# Substitutions in a nanobody against a TfoX/Sxy family protein

The target is a TfoX/Sxy family protein from Actinomycetes.

Target sequence: MAYDEVLADRVREQLEPEGVAAKKMFGGITFMLQGNALANVYEEGLMVRVGPDGMDDALARPGARPFVFRGKEQKGWVVLAEEILDDDVLEDWLTWAMEVTAELPPK

Starting nanobody, numbered sequentially: QVKLQQSGGGLVQPGGSLRLSCAASESTFNSLLLGWYRQAPGNQRELVATIYRSGGLIYADSVKGRFTISRDNAKNTVYLQMNNLEPGDTAVYYCNLFNREDPYSSRRYWGQGTQVTVSS

The two are predicted to dock like this:
């Protein structure tokens, strides 16, 4: 199984100082804040949690698409292709995902 | 451009308390996060506490139960109340915030740093 290791390293470098843990899962890397997933790097893309209330705003941004797994939309998540993620854009998406995820009870 | 002015540090005995303040030159109402980091000589900068716009709070394990982050939106100020201080808390403390400057642009701003020294 392959995932974009360079993208995963970029995400880890931004998130590790913020108290986010990385966990290998089948075929990818999941980033966890207080036990809740906020982002996942899988294959060629980055999935980020924006929550159901954040979907309209997220999908209005360039390059964001609904996350679809086995034909089913994963509400509250968007997929971002690596080619649209310069460092500032990546930091903005990850910071937003952290804000949303920080509302969730710790697991 | 946001400017962050820190105050409140100093020398304190073990077991003592300090309150750090960080005043922003502009409104922090839409800042996605406000945070405190610290750096001791020879170490990398480390997270102390973060308060997100959503109200979510994150603390480093080493300060849980002793430190409290809070914000006062009317004063555009973030605080760090530090109780039961230990020599291991000695560091330069930096506040920061993460702002969106327009709908698709973001910026992180750092304060100038405040020395906290815990020594008997």
């Amino acid at each position: 199984m392959a995932y974009d290791e360079v993208l995963a390293d970029r995400v880890r470098e931004q998130l590790e100082p913020e108290g986010v843990a990385a966990k290998k899962m089948f075929g990818g890397i999941t980033f966890m804040l207080q036990g809740n997933a906020l982002a996942n790097v899988y294959e060629e893309g980055l999935m980020v949690r924006v929550g159901p209330d954040g979907m309209d705003d997220a999908l209005a941004r360039p390059g964001a698409r609904p996350f679809v797994f086995r034909g089913k939309e994963q509400k509250g998540w968007v997929v971002l292709a690596e080619e649209i993620l310069d460092d500032d854009v990546l930091e903005d998406w990850l910071t937003w995902a952290m804000e949303v995820t920080a509302e969730l009870p710790p697991k | 451009q946001v400017k962050l002015q820190q105050s409140g540090g100093g020398l304190v005995q073990p077991g003592g308390s300090l309150r750090l303040s960080c005043a922003a030159s502009e409104s922090t109402f839409n800042s996605l996060l406000l945070g405190w980091y610290r750096q001791a000589p020879g170490n990398q900068r480390e997270l102390v506490a973060t308060i997100y716009r959503s109200g979510g709070l994150i603390y480093a394990d080493s300060v849980k139960g002793r430190f409290t982050i809070s914000r006062d939106n009317a004063k555009n100020t973030v605080y760090l109340q530090m109780n039961n201080l230990e020599p291991g808390d000695t560091a330069v403390y930096y506040c920061n915030l993460f702002n969106r400057e327009d709908p698709y642009s973001s910026r992180r701003y750092w304060g100038q740093g405040t020395q906290v020294t815990v020594s008997s």

All structures and outcomes here are computed predictions, with no experimental measurement behind them.

## I58L, F98K and N99R

Scoring I58L, F98K and N99R together suggests far poorer binding than the starting design, our first incumbent. Originally, Ile58 in the nanobody's CDR2 loop rests against target Leu33 and Gln34. In CDR3, Phe98 lies on target Glu91, Asp92 and Thr95, while Asn99 has no lasting contact. The mutant cannot be placed reliably, so we cannot apportion blame, and the incumbent stays.

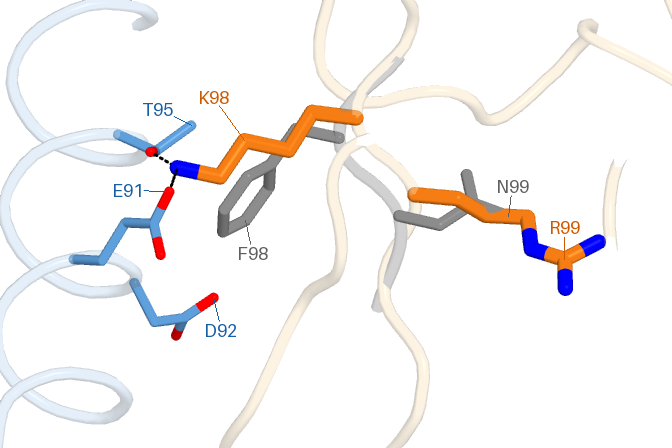
F98K and N99R near target Glu91, Asp92 and Thr95, with old side chains gray, new ones orange and target residues blue. Dashes in these pictures mark polar contacts in a single prediction; the text goes by what most predictions agree on, which may be fewer bonds.

## Y52F, G56A and F98R

If we introduce Y52F, G56A and F98R, we see tighter predicted binding, and this mutant becomes the incumbent. Arg98 replaces a neutral ring with a cation, forming salt bridges to target Glu18 and Glu91 and a hydrogen bond to Thr95. The methyl group of Ala56 meets target Ala102, which glycine only grazes. Phe52 keeps target Met98 and Glu99 but leaves Ala102. Charge pairing and added packing plausibly help, though no substitution is isolated.

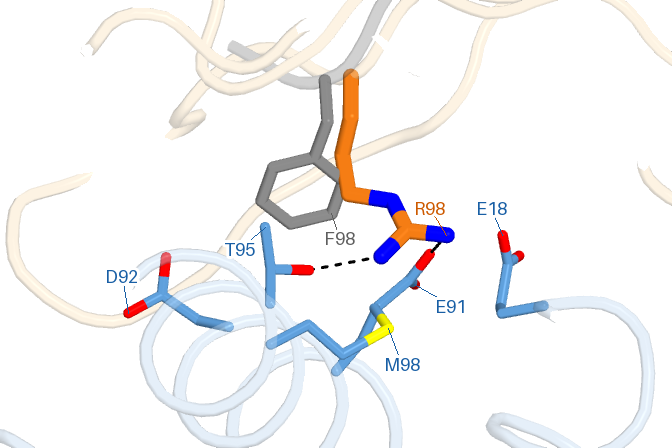
F98R with target Glu18, Glu91, Asp92, Thr95 and Met98.

## A56Y, R98H and S105N

Versus the incumbent, the mutant with A56Y, R98H and S105N is predicted to bind far worse and is dropped. No dependable pose emerges. Tyrosine may crowd target Ala102, a mostly neutral histidine would forfeit arginine's salt bridges, and asparagine may disturb Ser105's contact with target Asp88. Any of these could contribute.

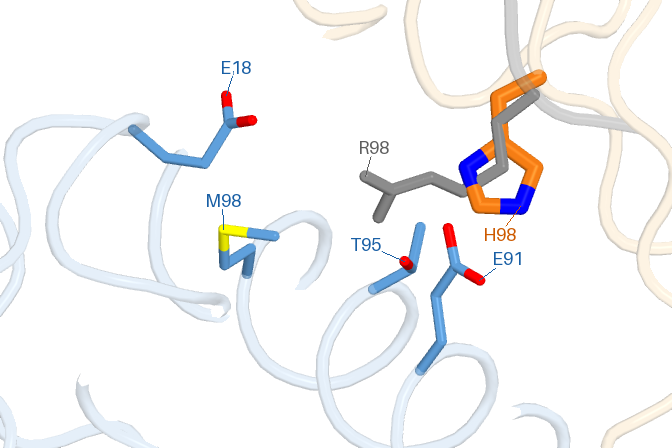
R98H with target Glu18, Glu91, Thr95 and Met98.

## R98K and R107E

Scoring R98K with R107E suggests better binding, and both are carried forward. Lys98 keeps the salt bridge to target Glu91 and the hydrogen bond to Thr95, but loses Glu18. Position 107 in CDR3 has no steady partner before or after, so the contacts do not explain the gain.

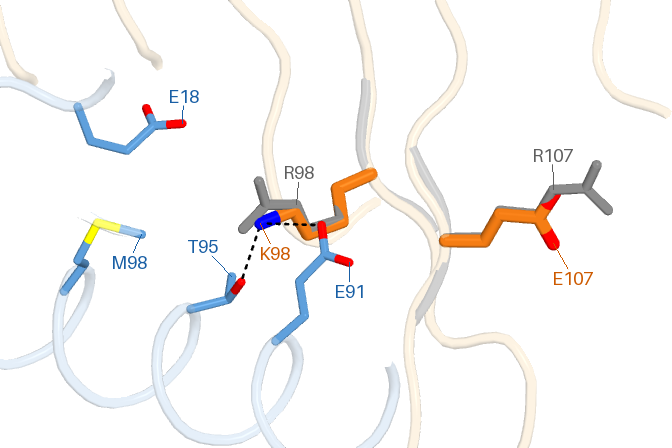
R98K and R107E, with target Glu18, Glu91 and Thr95.

## L57S

With L57S, we see much looser predicted binding, so leucine stays. Leu57 in CDR2 only brushes target Gln34 and Ala102, and serine still brushes Gln34. So small a difference hardly explains the loss. Perhaps leucine supports the loop's own shape.

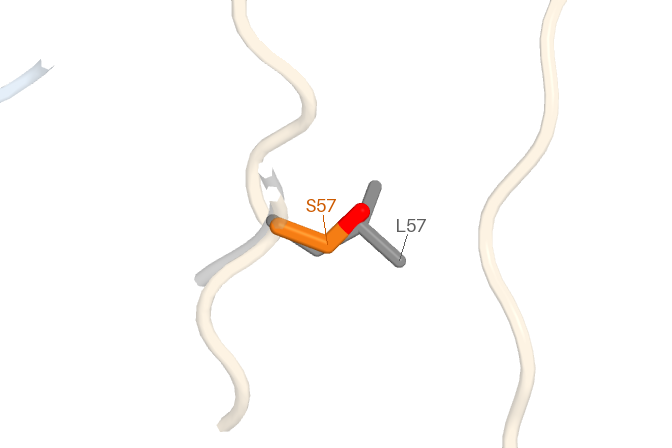
L57S, with no target residue close enough to draw.

## P103D

Versus the incumbent, P103D is predicted to bind better and is kept. Pro103 in CDR3 makes no stable contact, and aspartate merely grazes target Val89. Its neighbors gain more: Arg100 packs against target Asp92, while Ser106 leans on target Glu91 and hydrogen-bonds to Asp92. Removing proline's backbone constraint may let the loop settle against this helix.

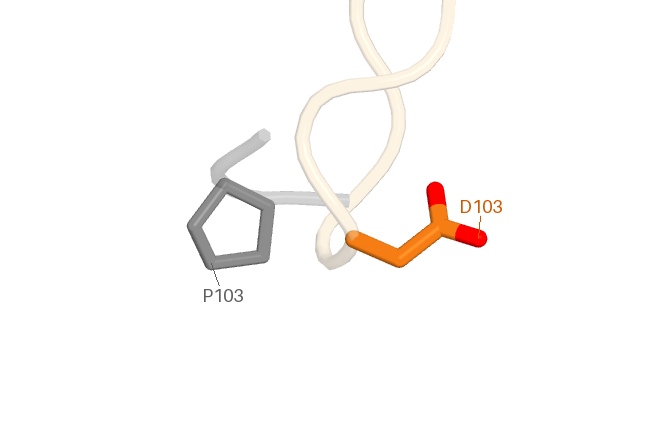
P103D, with the old binder laid onto the new pose and no target residue close enough to draw.

## L32I, A56V and E101V

Scoring L32I, A56V and E101V suggests far poorer binding, and none is retained. Position 32 in CDR1 nearly loses target Thr95. Position 56 goes from packing against target Ala102 and Glu103 to skimming Ala102, and nearby Ser54 loses hydrogen bonds to target Glu99 and Glu103. Position 101 still has no steady contact. Isoleucine and valine branch close to the backbone, which may fit poorly at 32 and 56, but their effects cannot be separated.

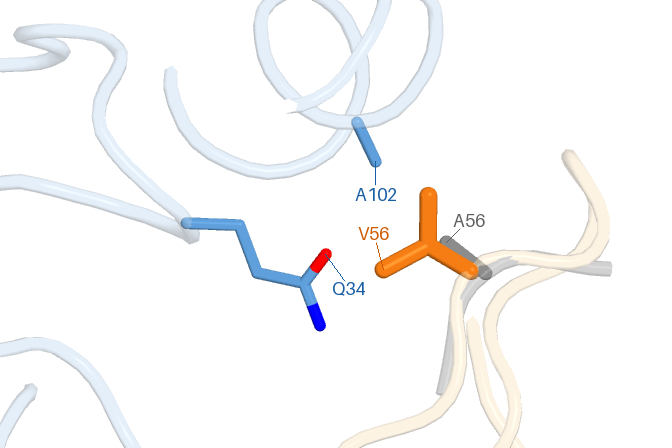
A56V with target Gln34 and Ala102, the old binder laid onto the new pose.

## L33E, R53D and Y104W

If we introduce L33E, R53D and Y104W, predicted binding is much looser, and the incumbent stands. Binder Leu33 and Arg53 lie lightly against target Thr95 and Glu99, respectively, while Tyr104 engages target Arg61 and Pro62. The mutant has no trustworthy pose. The acidic helix may repel the new carboxylates, or tryptophan may be too bulky.

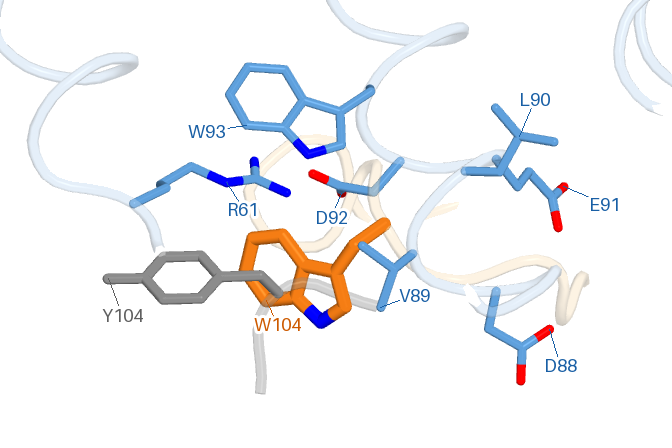
Y104W laid onto the earlier design's pose, with target residues including Arg61, Asp92 and Trp93.

## I58L

Versus the incumbent, I58L is predicted to bind about equally well, and isoleucine remains. Both isomers make a hydrophobic contact with target Leu33, and leucine also reaches Gln34. This tolerance suggests that I58L alone does not account for the first mutant's decline.

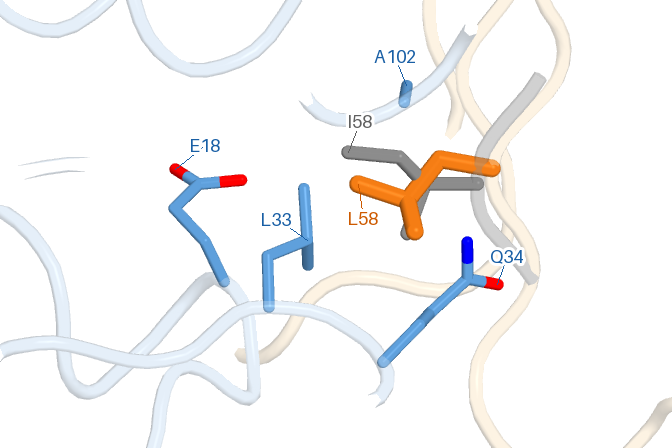
I58L with target Glu18, Leu33, Gln34 and Ala102.

## R100G

Scoring R100G suggests far poorer binding, so arginine stays. Arg100 in CDR3 packs against target Asp92 and forms a salt bridge with it, despite the like charge of target Arg61 nearby. Glycine loses these contacts, and those of binder Tyr104 and Ser105 also suffer. Lys98 picks up a salt bridge to target Asp92, apparently without compensating.

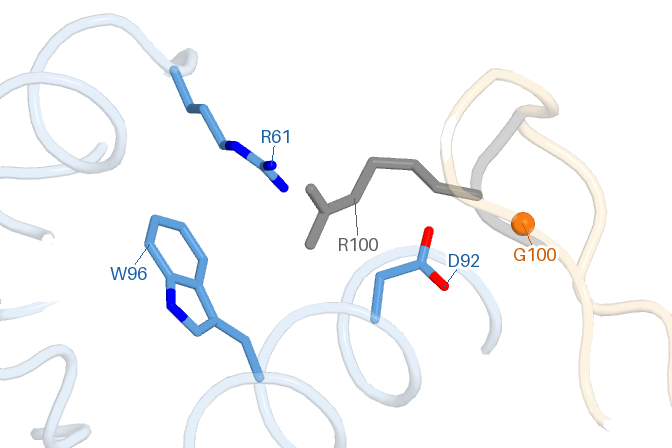
R100G with target Arg61, Asp92 and Trp96.

## F52I

Introducing F52I gives much looser modelled binding, and it is rejected. In the incumbent, Phe52 covers target Met98, Glu99 and Ala102. Isoleucine loses Ala102, the pose shifts, and binder Ser54 gives up hydrogen bonds to target Glu99 and Glu103. The flat ring probably helps seat CDR2 on the helix.

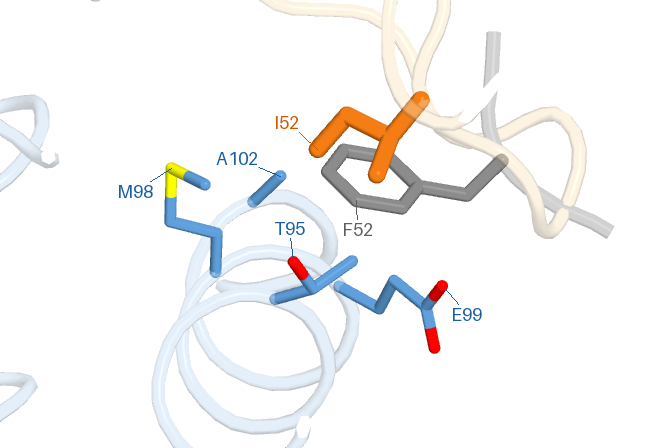
F52I with target Thr95, Met98, Glu99 and Ala102.

## Y104F

Versus the incumbent, Y104F is expected to bind far worse, so tyrosine remains. Phenylalanine still touches target Arg61 but loses Pro62, and its backbone no longer hydrogen-bonds to Arg61. The backbone link between binder Ser106 and target Asp88 also goes. Since only a hydroxyl is removed, that group may help position the whole loop.

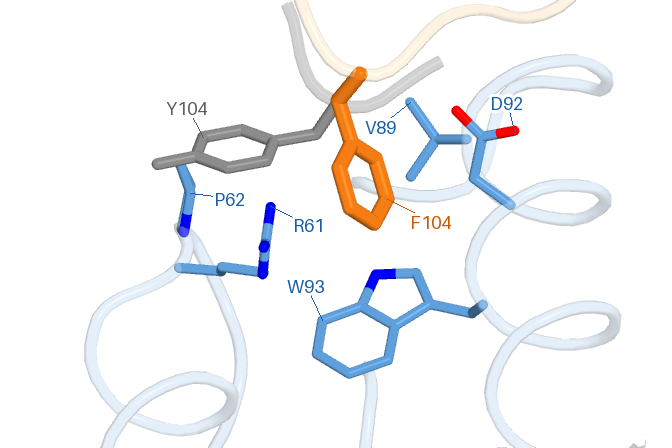
Y104F with target residues including Arg61, Pro62 and Asp92.

## K98R

Scoring K98R suggests better binding, and the mutant becomes the incumbent. Arginine keeps the packing against target Glu91 and the hydrogen bond to Thr95, but its salt bridge goes to Glu18 instead of Glu91. Its longer reach may suit the gap between these acids. This reversal hints that R107E drives the earlier gain with R98K, although the background now includes P103D.

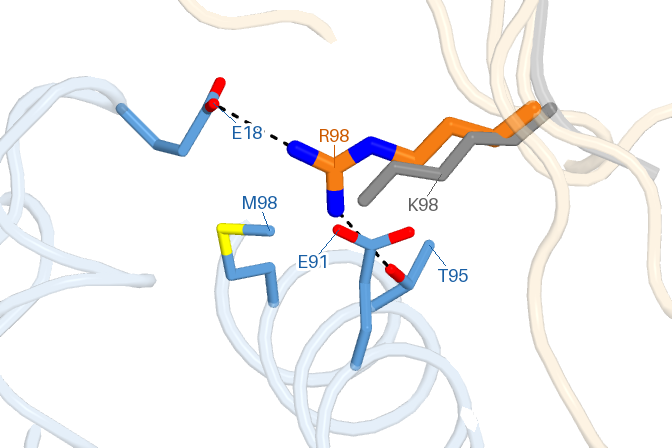
K98R with target Glu18, Glu91, Thr95 and Met98.

## L32K, I58L and R100Q

If we introduce L32K, I58L and R100Q, we see much looser predicted binding, and all are discarded. No reliable pose is found. Since I58L alone is tolerated, suspicion falls on the others: lysine puts a charge where Leu32 meets target Thr95, and glutamine cannot form Arg100's salt bridge to target Asp92.

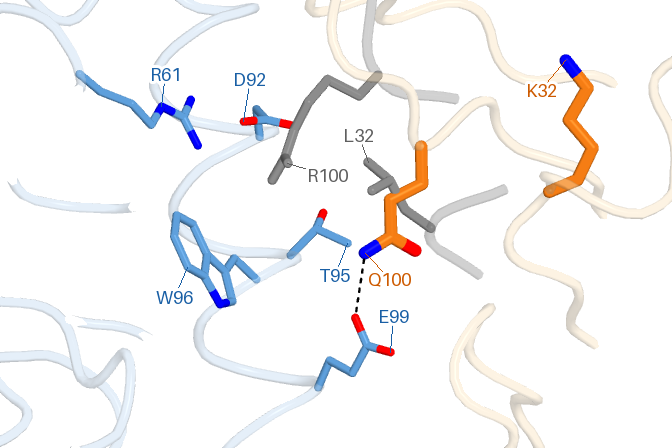
R100Q and L32K with target residues including Arg61, Asp92 and Thr95.

## I58W and Y104L

Versus the incumbent, I58W with Y104L is predicted to bind far worse and is set aside. The mutant's placement is uncertain, so we can only infer causes. Tryptophan may overfill the space beside target Leu33, and leucine may fail to reproduce tyrosine's fit against target Arg61 and Pro62.

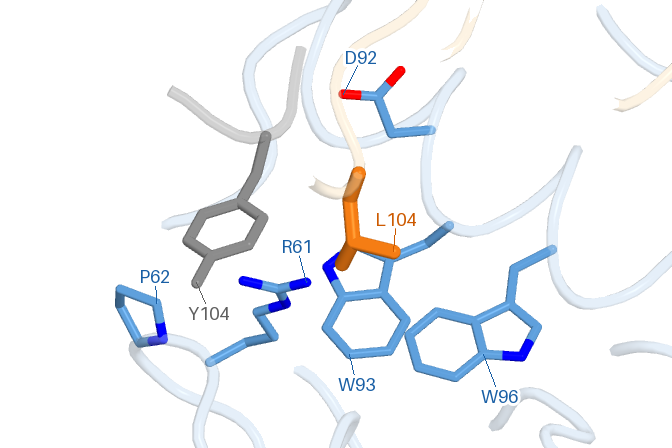
Y104L with target residues including Arg61, Pro62 and Trp96.

## R100K

Scoring R100K suggests poorer binding, though the drop is smaller than with glycine, and arginine stays. Lysine preserves both the packing and the salt bridge with target Asp92. Elsewhere, binder Leu33 and Ser106 lose some packing, and binder Glu101 approaches the like-charged target Asp88. Charge seems to supply only part of what arginine offers.

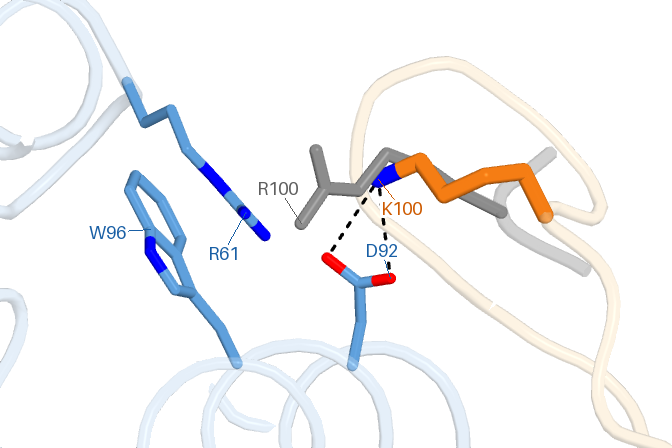
R100K with target Arg61, Asp92 and Trp96.

## R100V

With R100V, we see much looser predicted binding, and the incumbent holds. Short, uncharged valine loses target Asp92, and binder Ser106 loses its backbone link to target Asp88 and its packing against Glu91 and Asp92. As with glycine, removing the long cation appears to unsettle neighboring parts of CDR3.

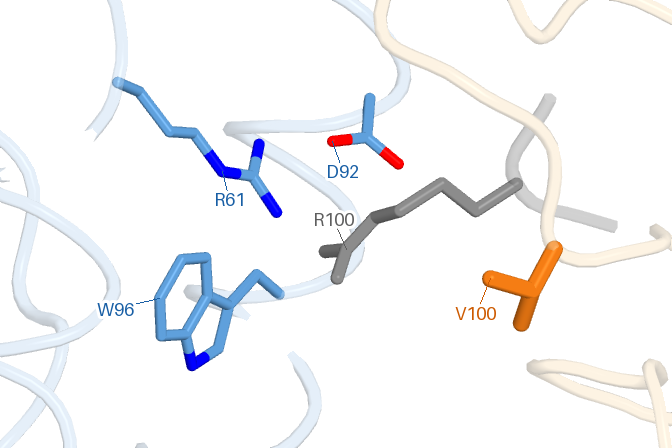
R100V with target Arg61, Asp92 and Trp96.

## What this target wants from a binder

The best design carries Y52F, G56A, F98R, P103D and R107E. Its interface is confidently modelled, and it is predicted to bind far better than the start.

Final nanobody: QVKLQQSGGGLVQPGGSLRLSCAASESTFNSLLLGWYRQAPGNQRELVATIFRSGALIYADSVKGRFTISRDNAKNTVYLQMNNLEPGDTAVYYCNLRNREDDYSSERYWGQGTQVTVSS

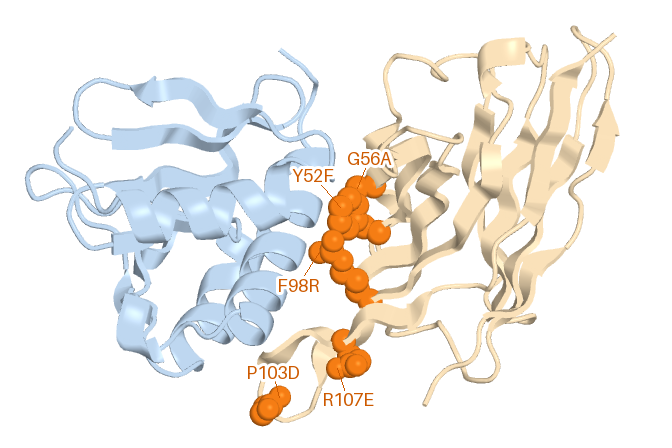
The final complex, with the target pale blue, the binder pale orange and side chains that differ from the start as orange spheres.

The predictions favor long, positive side chains aimed at the target's acids: binder Arg98 at Glu18, Arg100 at Asp92, and the unvaried Arg108 at Glu18 and Glu91. Arginine outperforms lysine at both 98 and 100. Placement seems to matter more than net charge, since the best design carries acids at 103 and 107, largely clear of the target.

They also favor phenylalanine at binder position 52, over target Met98, Glu99 and Ala102, and tyrosine at 104, against target Arg61 and Pro62. Modest hydrophobic side chains complete the fit: leucine at 32, alanine at 56, and isoleucine or leucine at 58.

The predictions argue against shortening or neutralizing binder Arg100, removing the ring at 52 or the hydroxyl at 104, and replacing Leu57 with serine. Extra bulk at 56 or 58 and acids at 33 or 53 also look unfavorable, though that evidence comes only from combined substitutions.